Tuning a nanobody against cystatin C

Cystatin C is a small inhibitor of cysteine proteases, and the version here comes from Sauria, the group that includes lizards and birds. The site in question combines part of a helix, the neighboring strands and the loops that connect them.

The target sequence: RKGRSPVMWHEEGVQRALQFAMSEYNKASNDKFASRVAEVIQAKKQIVSGIRYILDVKVGRTTCTKSAPDMANHLTCNFVVYTIPWQNKISLVNNKCQ

The starting nanobody: AVQLQASGGGFVQPGGSLRLSCAASGFTSSIYFMGWFRQAPGKEREFVSAILVEDGTTYYADSVKGRFTISRDNSKNTVYLQMNSLRAEDTATYYCAAGPWAPSTGGTKYYWGQGTQVTVSS

Backbone model:
């Protein structure tokens, strides 16, 4: 689709976008245990007046005794993170998990 | 600390070209982009162009697309702004900038160079 390009999951911008999205996800959660990204299914970015990252990931809970995300009990989430670095702006514009 | 030194400004006729340079020292992994802003007297500072440190992706304000080209020399931590087809409205002080991927959540800050004057006049 025009305007959206696949990106490598290890790209610094993707990693930072995931960190921001997971921070917001965990802040909104009532779960006692934090969740972490278990798998990046797909990452895309869209160049607009800034950078829109479209992130499809598997998210799993962690526990006090196990820091790895739970692969058997995971959610599939779509996050959309929008940043304009030179304008000091960032937002999580979509946060949809199933 | 990151320090930025901009140079290359000058006087040029409409339709002419200039190349600005911005050398960075003290560059750290917290710097995600380098770029250019400009400010004309009595106006707010406006974004001109940016380049991402990681992959070299470039961004331009609509007013300069197709006329200006930003590039980076990784070996010298230097960015350039090639300004072609210059117009009177491009007259401004141009500032080099470097900054983070997003607003600071841990003290990351933006760095600004001193300005270099670009004057486009007949």
């Amino acid at each position: 689709r025009k305007g959206r390009s696949p990106v490598m999951w290890h790209e610094e911008g993707v990693q930072r976008a995931l960190q921001f999205a997971m921070s917001e996800y965990n802040k909104a959660s009532n779960d006692k245990f934090a969740s972490r990204v278990a798998e990046v299914i797909q990452a895309k970015k869209q160049i607009v007046s800034g950078i829109r990252y479209i992130l499809d990931v598997k998210v799993g809970r962690t526990t006090c005794t196990k820091s790895a995300p739970d692969m058997a009990n995971h959610l599939t989430c779509n996050f959309v993170v929008y940043t304009i670095p030179w304008q000091n702006k960032i937002s999580l514009v979509n946060n949809k998990c199933q | 600390a990151v320090q930025l030194q901009a140079s290359g400004g000058g006087f040029v006729q409409p339709g002419g070209s200039l190349r600005l340079s911005c050398a960075a020292s003290g560059f750290t992994s917290s710097i995600y982009f380098m770029g250019w802003f400009r400010q004309a007297p009595g106006k707010e500072r406006e974004f001109v162009s940016a380049i991402l440190v990681e992959d070299g992706t470039t961004y331009y304000a609509d007013s300069v697309k197709g006329r200006f080209t930003i590039s980076r020399d990784n070996s010298k931590n230097t960015v350039y702004l090639q300004m072609n087809s210059l117009r009177a409205e491009d007259t401004a002080t141009y500032y080099c900038a470097a900054g983070p991927w997003a607003p600071s959540t841990g003290g990351t800050k933006y760095y600004w160079g001193q300005g270099t004057q670009v004057t486009v006049s007949s």

Residues are numbered sequentially along each chain, not by an antibody scheme. Every structure and binding outcome here is computed, and none is measured.

In the starting model, the nanobody's F33, F37, F47, A50 and Y59 surround target W86. Its CDR2 loop covers target I47 and I51, while W101 in CDR3 lies against the helix and strands. Each design mutates the best nanobody so far, called the parent sequence.

What do F33M, T57S and Y110R together do to predicted binding? They impair it. In the parent sequence, F33 rests against target P85 and W86, T57 touches target I47, and Y110 hydrogen-bonds to target N88 and the P85 backbone. The mutant has no reliable pose, so its contacts are unknown, and no single mutation can be blamed.

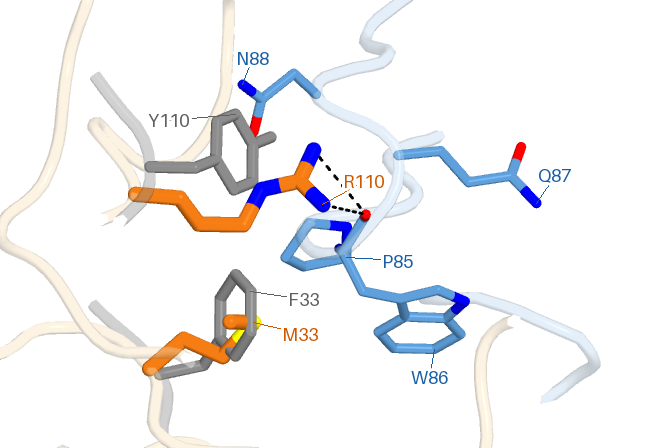
Y110R and F33M near target P85, W86, Q87 and N88, with old side chains in gray, new ones in orange and target residues in blue. Throughout, dashed lines are the polar contacts of just the one model drawn; the description keeps to bonds found in a majority of the models.

Is Y110S likely to harm binding? No, the prediction is neutral. Serine gives up the tyrosine's hydrogen bonds and its packing against target N88, and makes no lasting contact of its own. Those interactions appear dispensable, and the parent sequence stays, as it does after any tie.

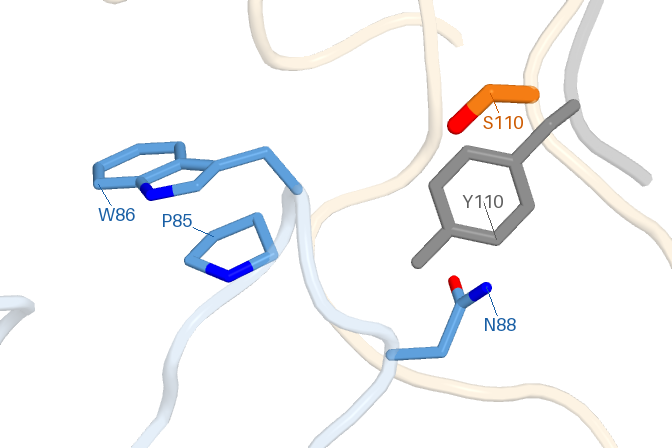
Y110S beside target P85, W86 and N88.

Is predicted binding impaired by Y32W, D55G and Y59Q? Yes, it is. Originally, Y32 hydrogen-bonds to target Y53, D55 forms a salt bridge with target K45, and Y59 lies across target I47, G50, I51 and W86. The mutant cannot be placed with confidence. Losing a charge pair and a ring on a greasy patch could both hurt, but their effects cannot be separated.

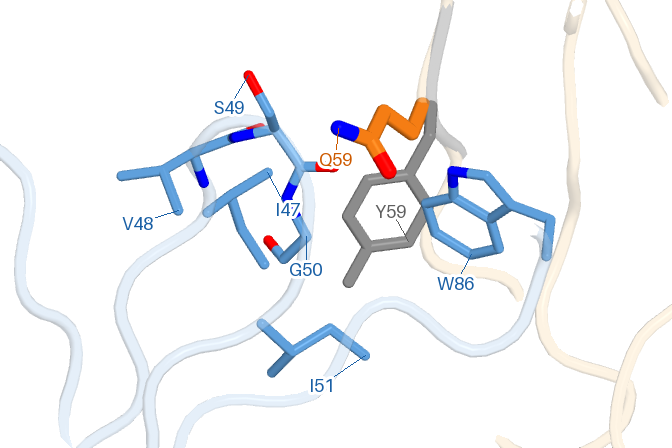
Y59Q, laid onto the earlier design's pose, with target I47 through I51 and W86.

How does S29D affect predicted binding? It has no real effect. This CDR1 serine only grazes target E12 and R16, and aspartate does the same, probably too loosely for its charge to matter.

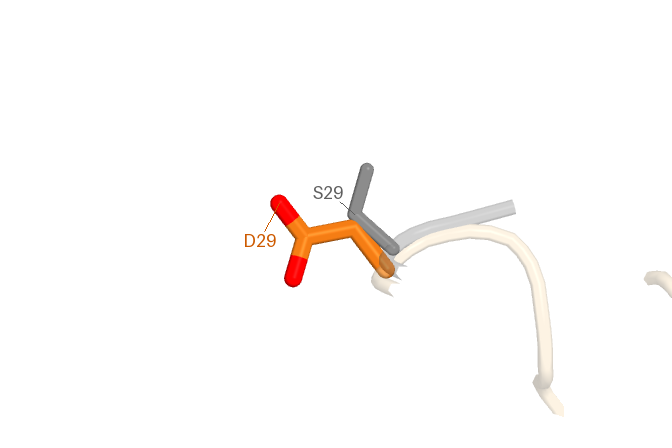
S29D, with no target residue close enough to draw.

Is S29W likely to be harmful? No, it is expected to be neutral. Despite its size, tryptophan finds no stable contact to replace serine's light touch on the target helix.

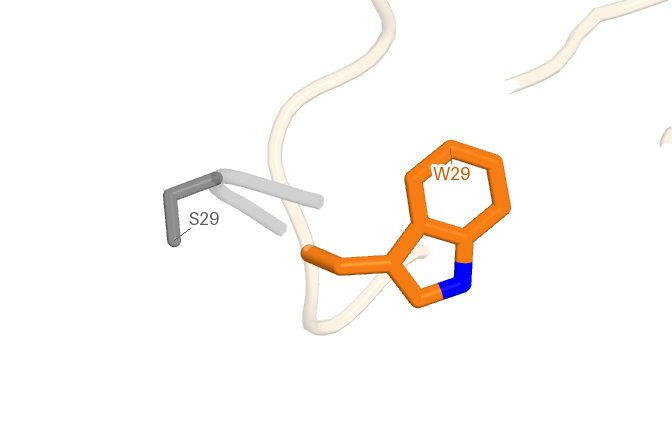
S29W, with no target residue within drawing range.

Does binding suffer with Y32R, D55F and Y59I? Yes, it is predicted to weaken. The nanobody loses both tyrosine rings and the acidic partner of target K45, and no trustworthy pose emerges. A second set of replacements failing at these positions suggests that at least one of the original side chains matters.

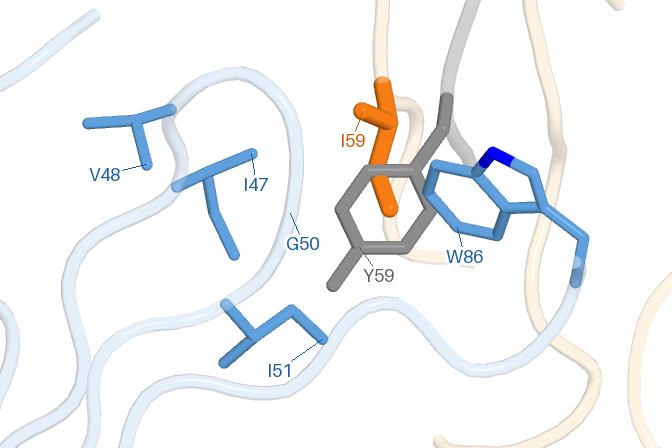
Y59I with target I47, V48, G50, I51 and W86.

What does A102Y mean for predicted binding? Little changes. Tyrosine leans on target I90, just as alanine does. Nearby, nanobody W101 loses its backbone hydrogen bond to target T83, and Y110 swaps its hydrogen bond with target N88 for one to that residue's backbone. The extra bulk seems to reshuffle contacts without a net gain.

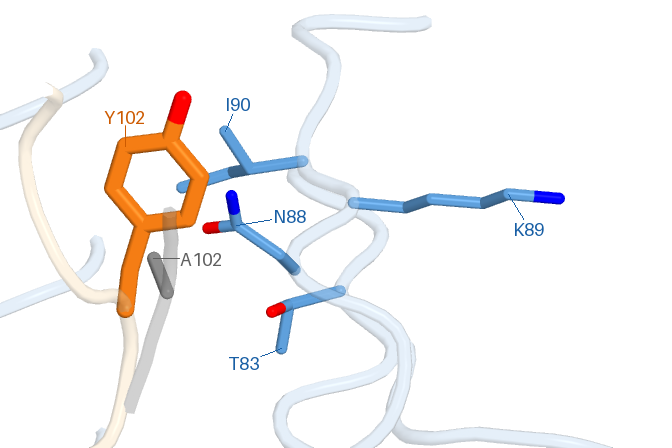
A102Y near target T83, N88, K89 and I90.

Is Y59F likely to hurt binding? No, it is predicted to help. Both rings contact target I47, G50, I51 and W86, so the contacts alone do not explain the gain. Plausibly, this nonpolar patch prefers a ring without a hydroxyl, which is costly to bury without a partner. Y59F joins the parent sequence.

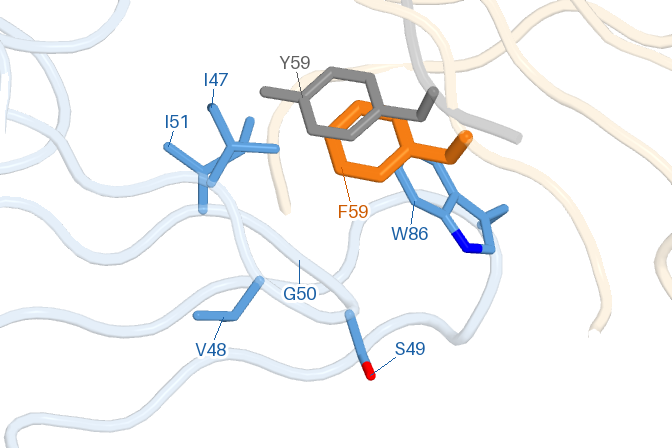
Y59F with target I47 through I51 and W86.

Is predicted binding impaired by F33W, K109Y and Y110R? Not at all; it is enhanced. W33 keeps the phenylalanine's contacts with target P85 and W86, using a broader ring. Where K109 has no lasting contact, Y109 lies against target W86, Q87 and N88. R110 hydrogen-bonds to the target backbone at W86, whereas Y110 does so at P85 and touches N88.

Fuller coverage of this target loop may outweigh the losses elsewhere, namely W101's backbone hydrogen bond to target T83 and P103's contact with target I90. No mutation can take sole credit, and all three carry forward.

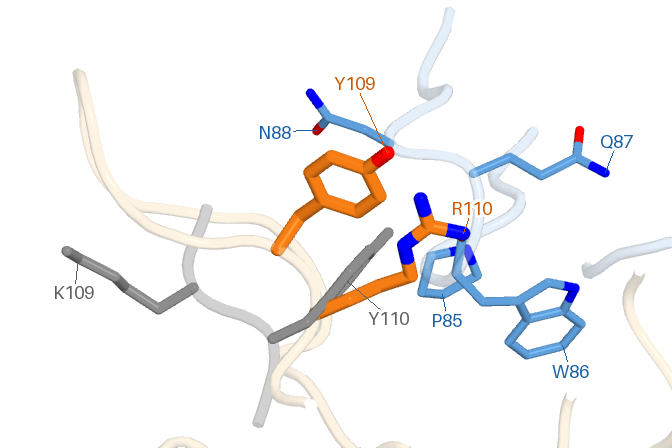
Y110R and K109Y beside target P85, W86, Q87 and N88.

What do S30T, P100I and Y109F do to predicted binding? They leave it about the same. T30 newly brushes target E12, I100 loses proline's faint touch on target P85, and F109 drops the tyrosine's contacts. The pose also shifts: nanobody Y32 leaves target G13 and Y53 for R16 and P85, and nanobody T108 hydrogen-bonds to the P85 backbone. Gains and losses may cancel, and the parent sequence is unchanged.

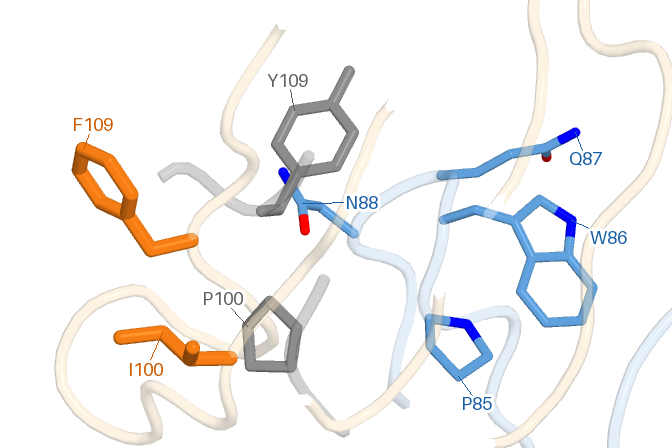
Y109F and P100I near target P85, W86, Q87 and N88.

Is Y32F likely to be harmful? No, the prediction is favorable. Phenylalanine stays against target G13 but cannot make the hydrogen bond to target Y53. That bond may not repay the cost of stripping water from the hydroxyl, though the contacts cannot establish this. Y32F enters the parent sequence.

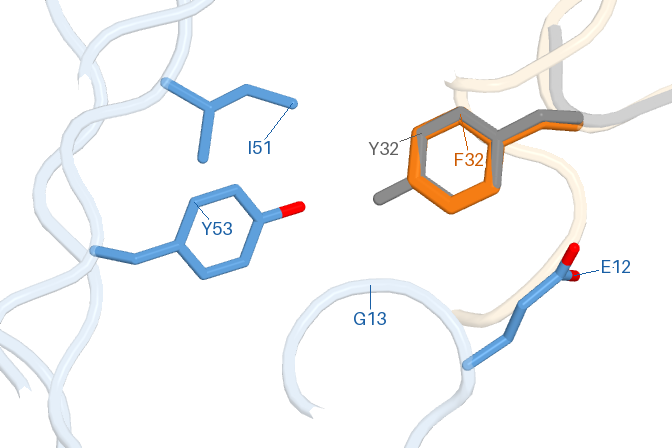
Y32F with target E12, G13, I51 and Y53.

Is binding weakened by A102Q? No, it is predicted to be preserved. Alanine now only skims target R16, and glutamine just reaches target F20 and I90. Trading such marginal contacts seems to count for little, and alanine stays.

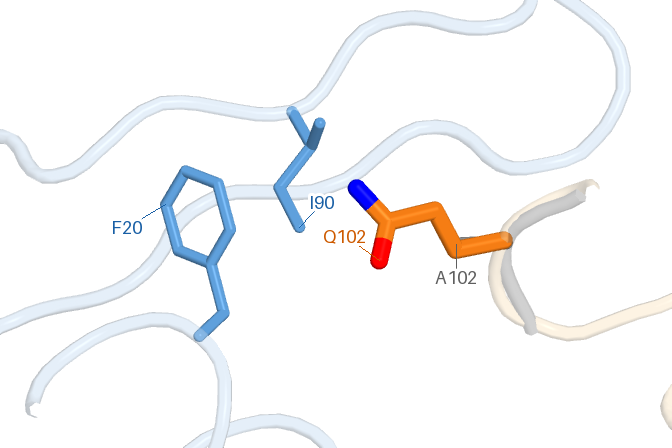
A102Q near target F20 and I90.

How do E54Q, F59H and Y109V affect predicted binding? They impair it severely. Q54 escapes the like charge of target E11 and keeps a hydrogen bond to the E12 backbone, but loses the one to G13 and the salt bridge with target K45. The more polar H59 no longer touches target I51. V109 only grazes target W86, where tyrosine spans W86 through N88.

Nanobody W101 also loses target V81, and R110 loses its hydrogen bond. The large drop may reflect several parts of the interface weakening at once.

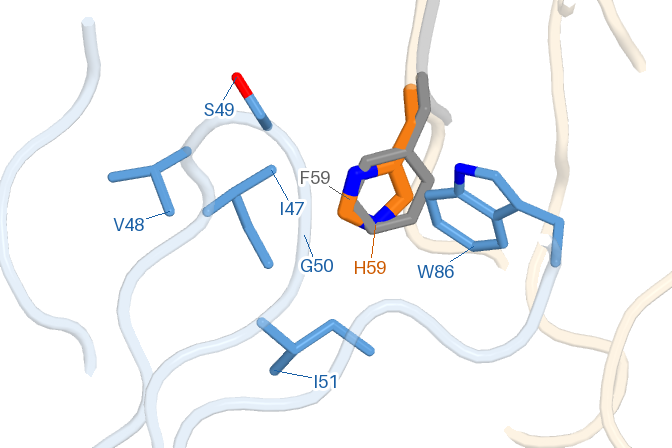
F59H with target I47 through I51 and W86.

Are V53L, T57S and A102Q likely to harm binding? No, they are computed to be neutral. Neither valine nor leucine at 53 engages the target, serine preserves threonine's contact with target I47, and Q102 again just reaches target F20 and I90. With so little changed at the interface, a tie makes sense, and none is kept.

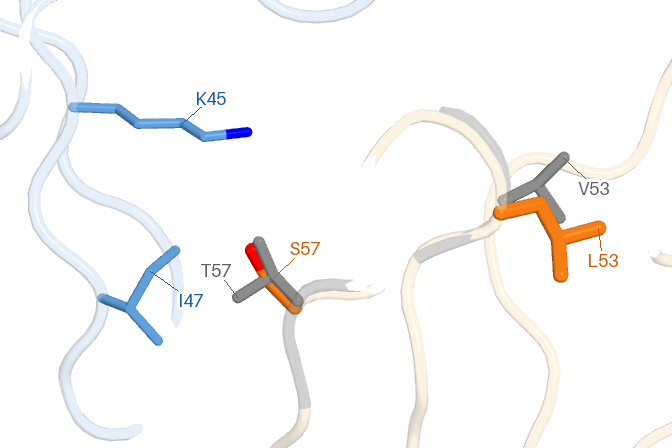
T57S and V53L near target K45 and I47.

Is binding impaired by A50I, F59V and Y109D? Yes, it is predicted to be. I50 touches target W86 as alanine does, but V59 loses target G50 and I51. D109 trades the tyrosine's broad packing for a hydrogen bond to target N88. Lost aromatic surface is a reasonable explanation, although crowding from I50 cannot be excluded.

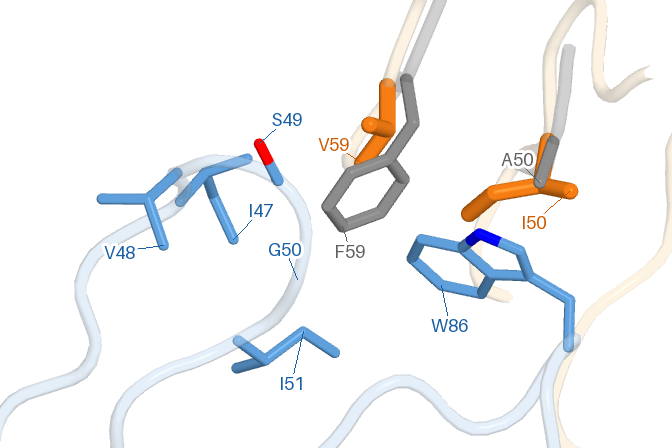
F59V and A50I with target I47 through I51 and W86.

What does S104G do to predicted binding? Essentially nothing. Neither residue holds a contact with the target, and any flexibility that glycine adds to CDR3 brings no evident benefit.

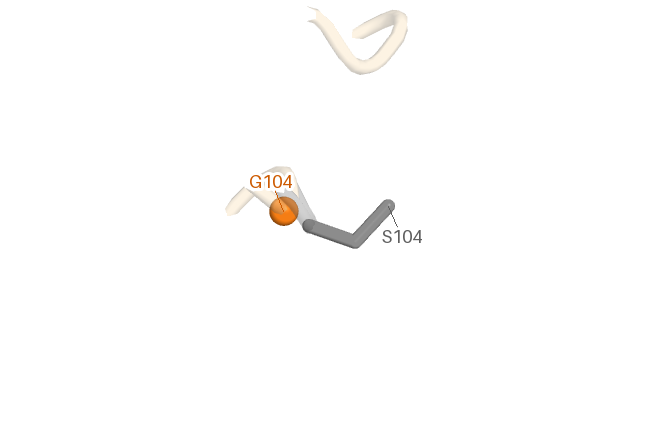
S104G, with no target residue near enough to show.

Is R110A likely to hurt binding? No, it is expected to be neutral. Alanine loses the hydrogen bond to the backbone of target W86, while nanobody P103 and Y109 let go of target N88 and Q87, respectively. The tie suggests that the earlier triple mutation owes more to W33, Y109 or both than to the arginine.

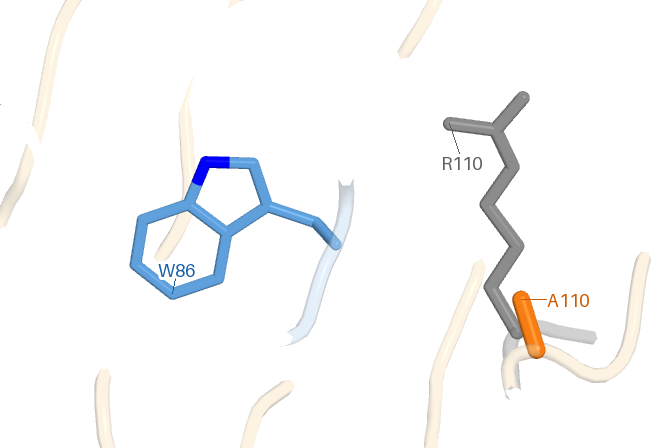
R110A beside target W86.

The best design overall carries Y32F, F33W, Y59F, K109Y and Y110R. It is predicted to bind far better than the starting nanobody, with moderate confidence in the modelled interface.

Its sequence: AVQLQASGGGFVQPGGSLRLSCAASGFTSSIFWMGWFRQAPGKEREFVSAILVEDGTTFYADSVKGRFTISRDNSKNTVYLQMNSLRAEDTATYYCAAGPWAPSTGGTYRYWGQGTQVTVSS

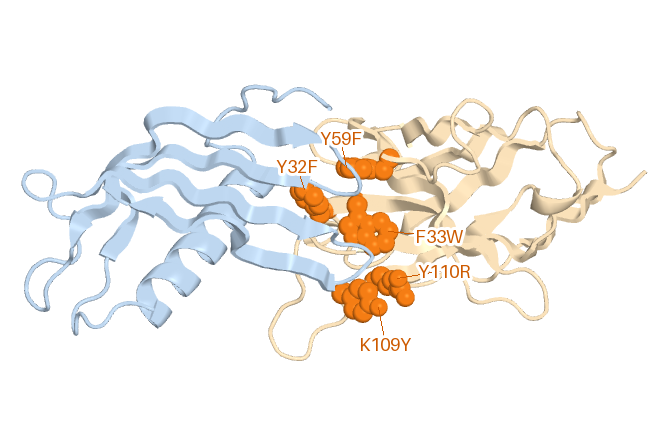
The final complex, with the target in pale blue, the nanobody in pale orange and side chains that differ from the start as orange spheres.

So what does this target want from a binder? The predictions favor aromatic cover for its loops. Target W86 is enclosed by nanobody W33, F37, F47, A50, F59 and Y109, while target I47 and I51 meet nanobody L52, T57 and F59. The clearest preferences, each isolated by a single mutation, are for phenylalanine over tyrosine at nanobody positions 32 and 59. The case for W33 and Y109 is less direct, since they arrive together and a shifted pose tolerates F109.

The favored model also keeps nanobody W101 against the helix and strands, and acidic residues at 54 and 55 beside target K45, though none is tested alone. Nanobody positions 29, 102, 104 and 110 tolerate the single mutations tried, without any gain. What the predictions disfavor are combinations that replace interface rings with smaller or more polar side chains, especially those that take the ring from position 59 or also remove a salt bridge to target K45.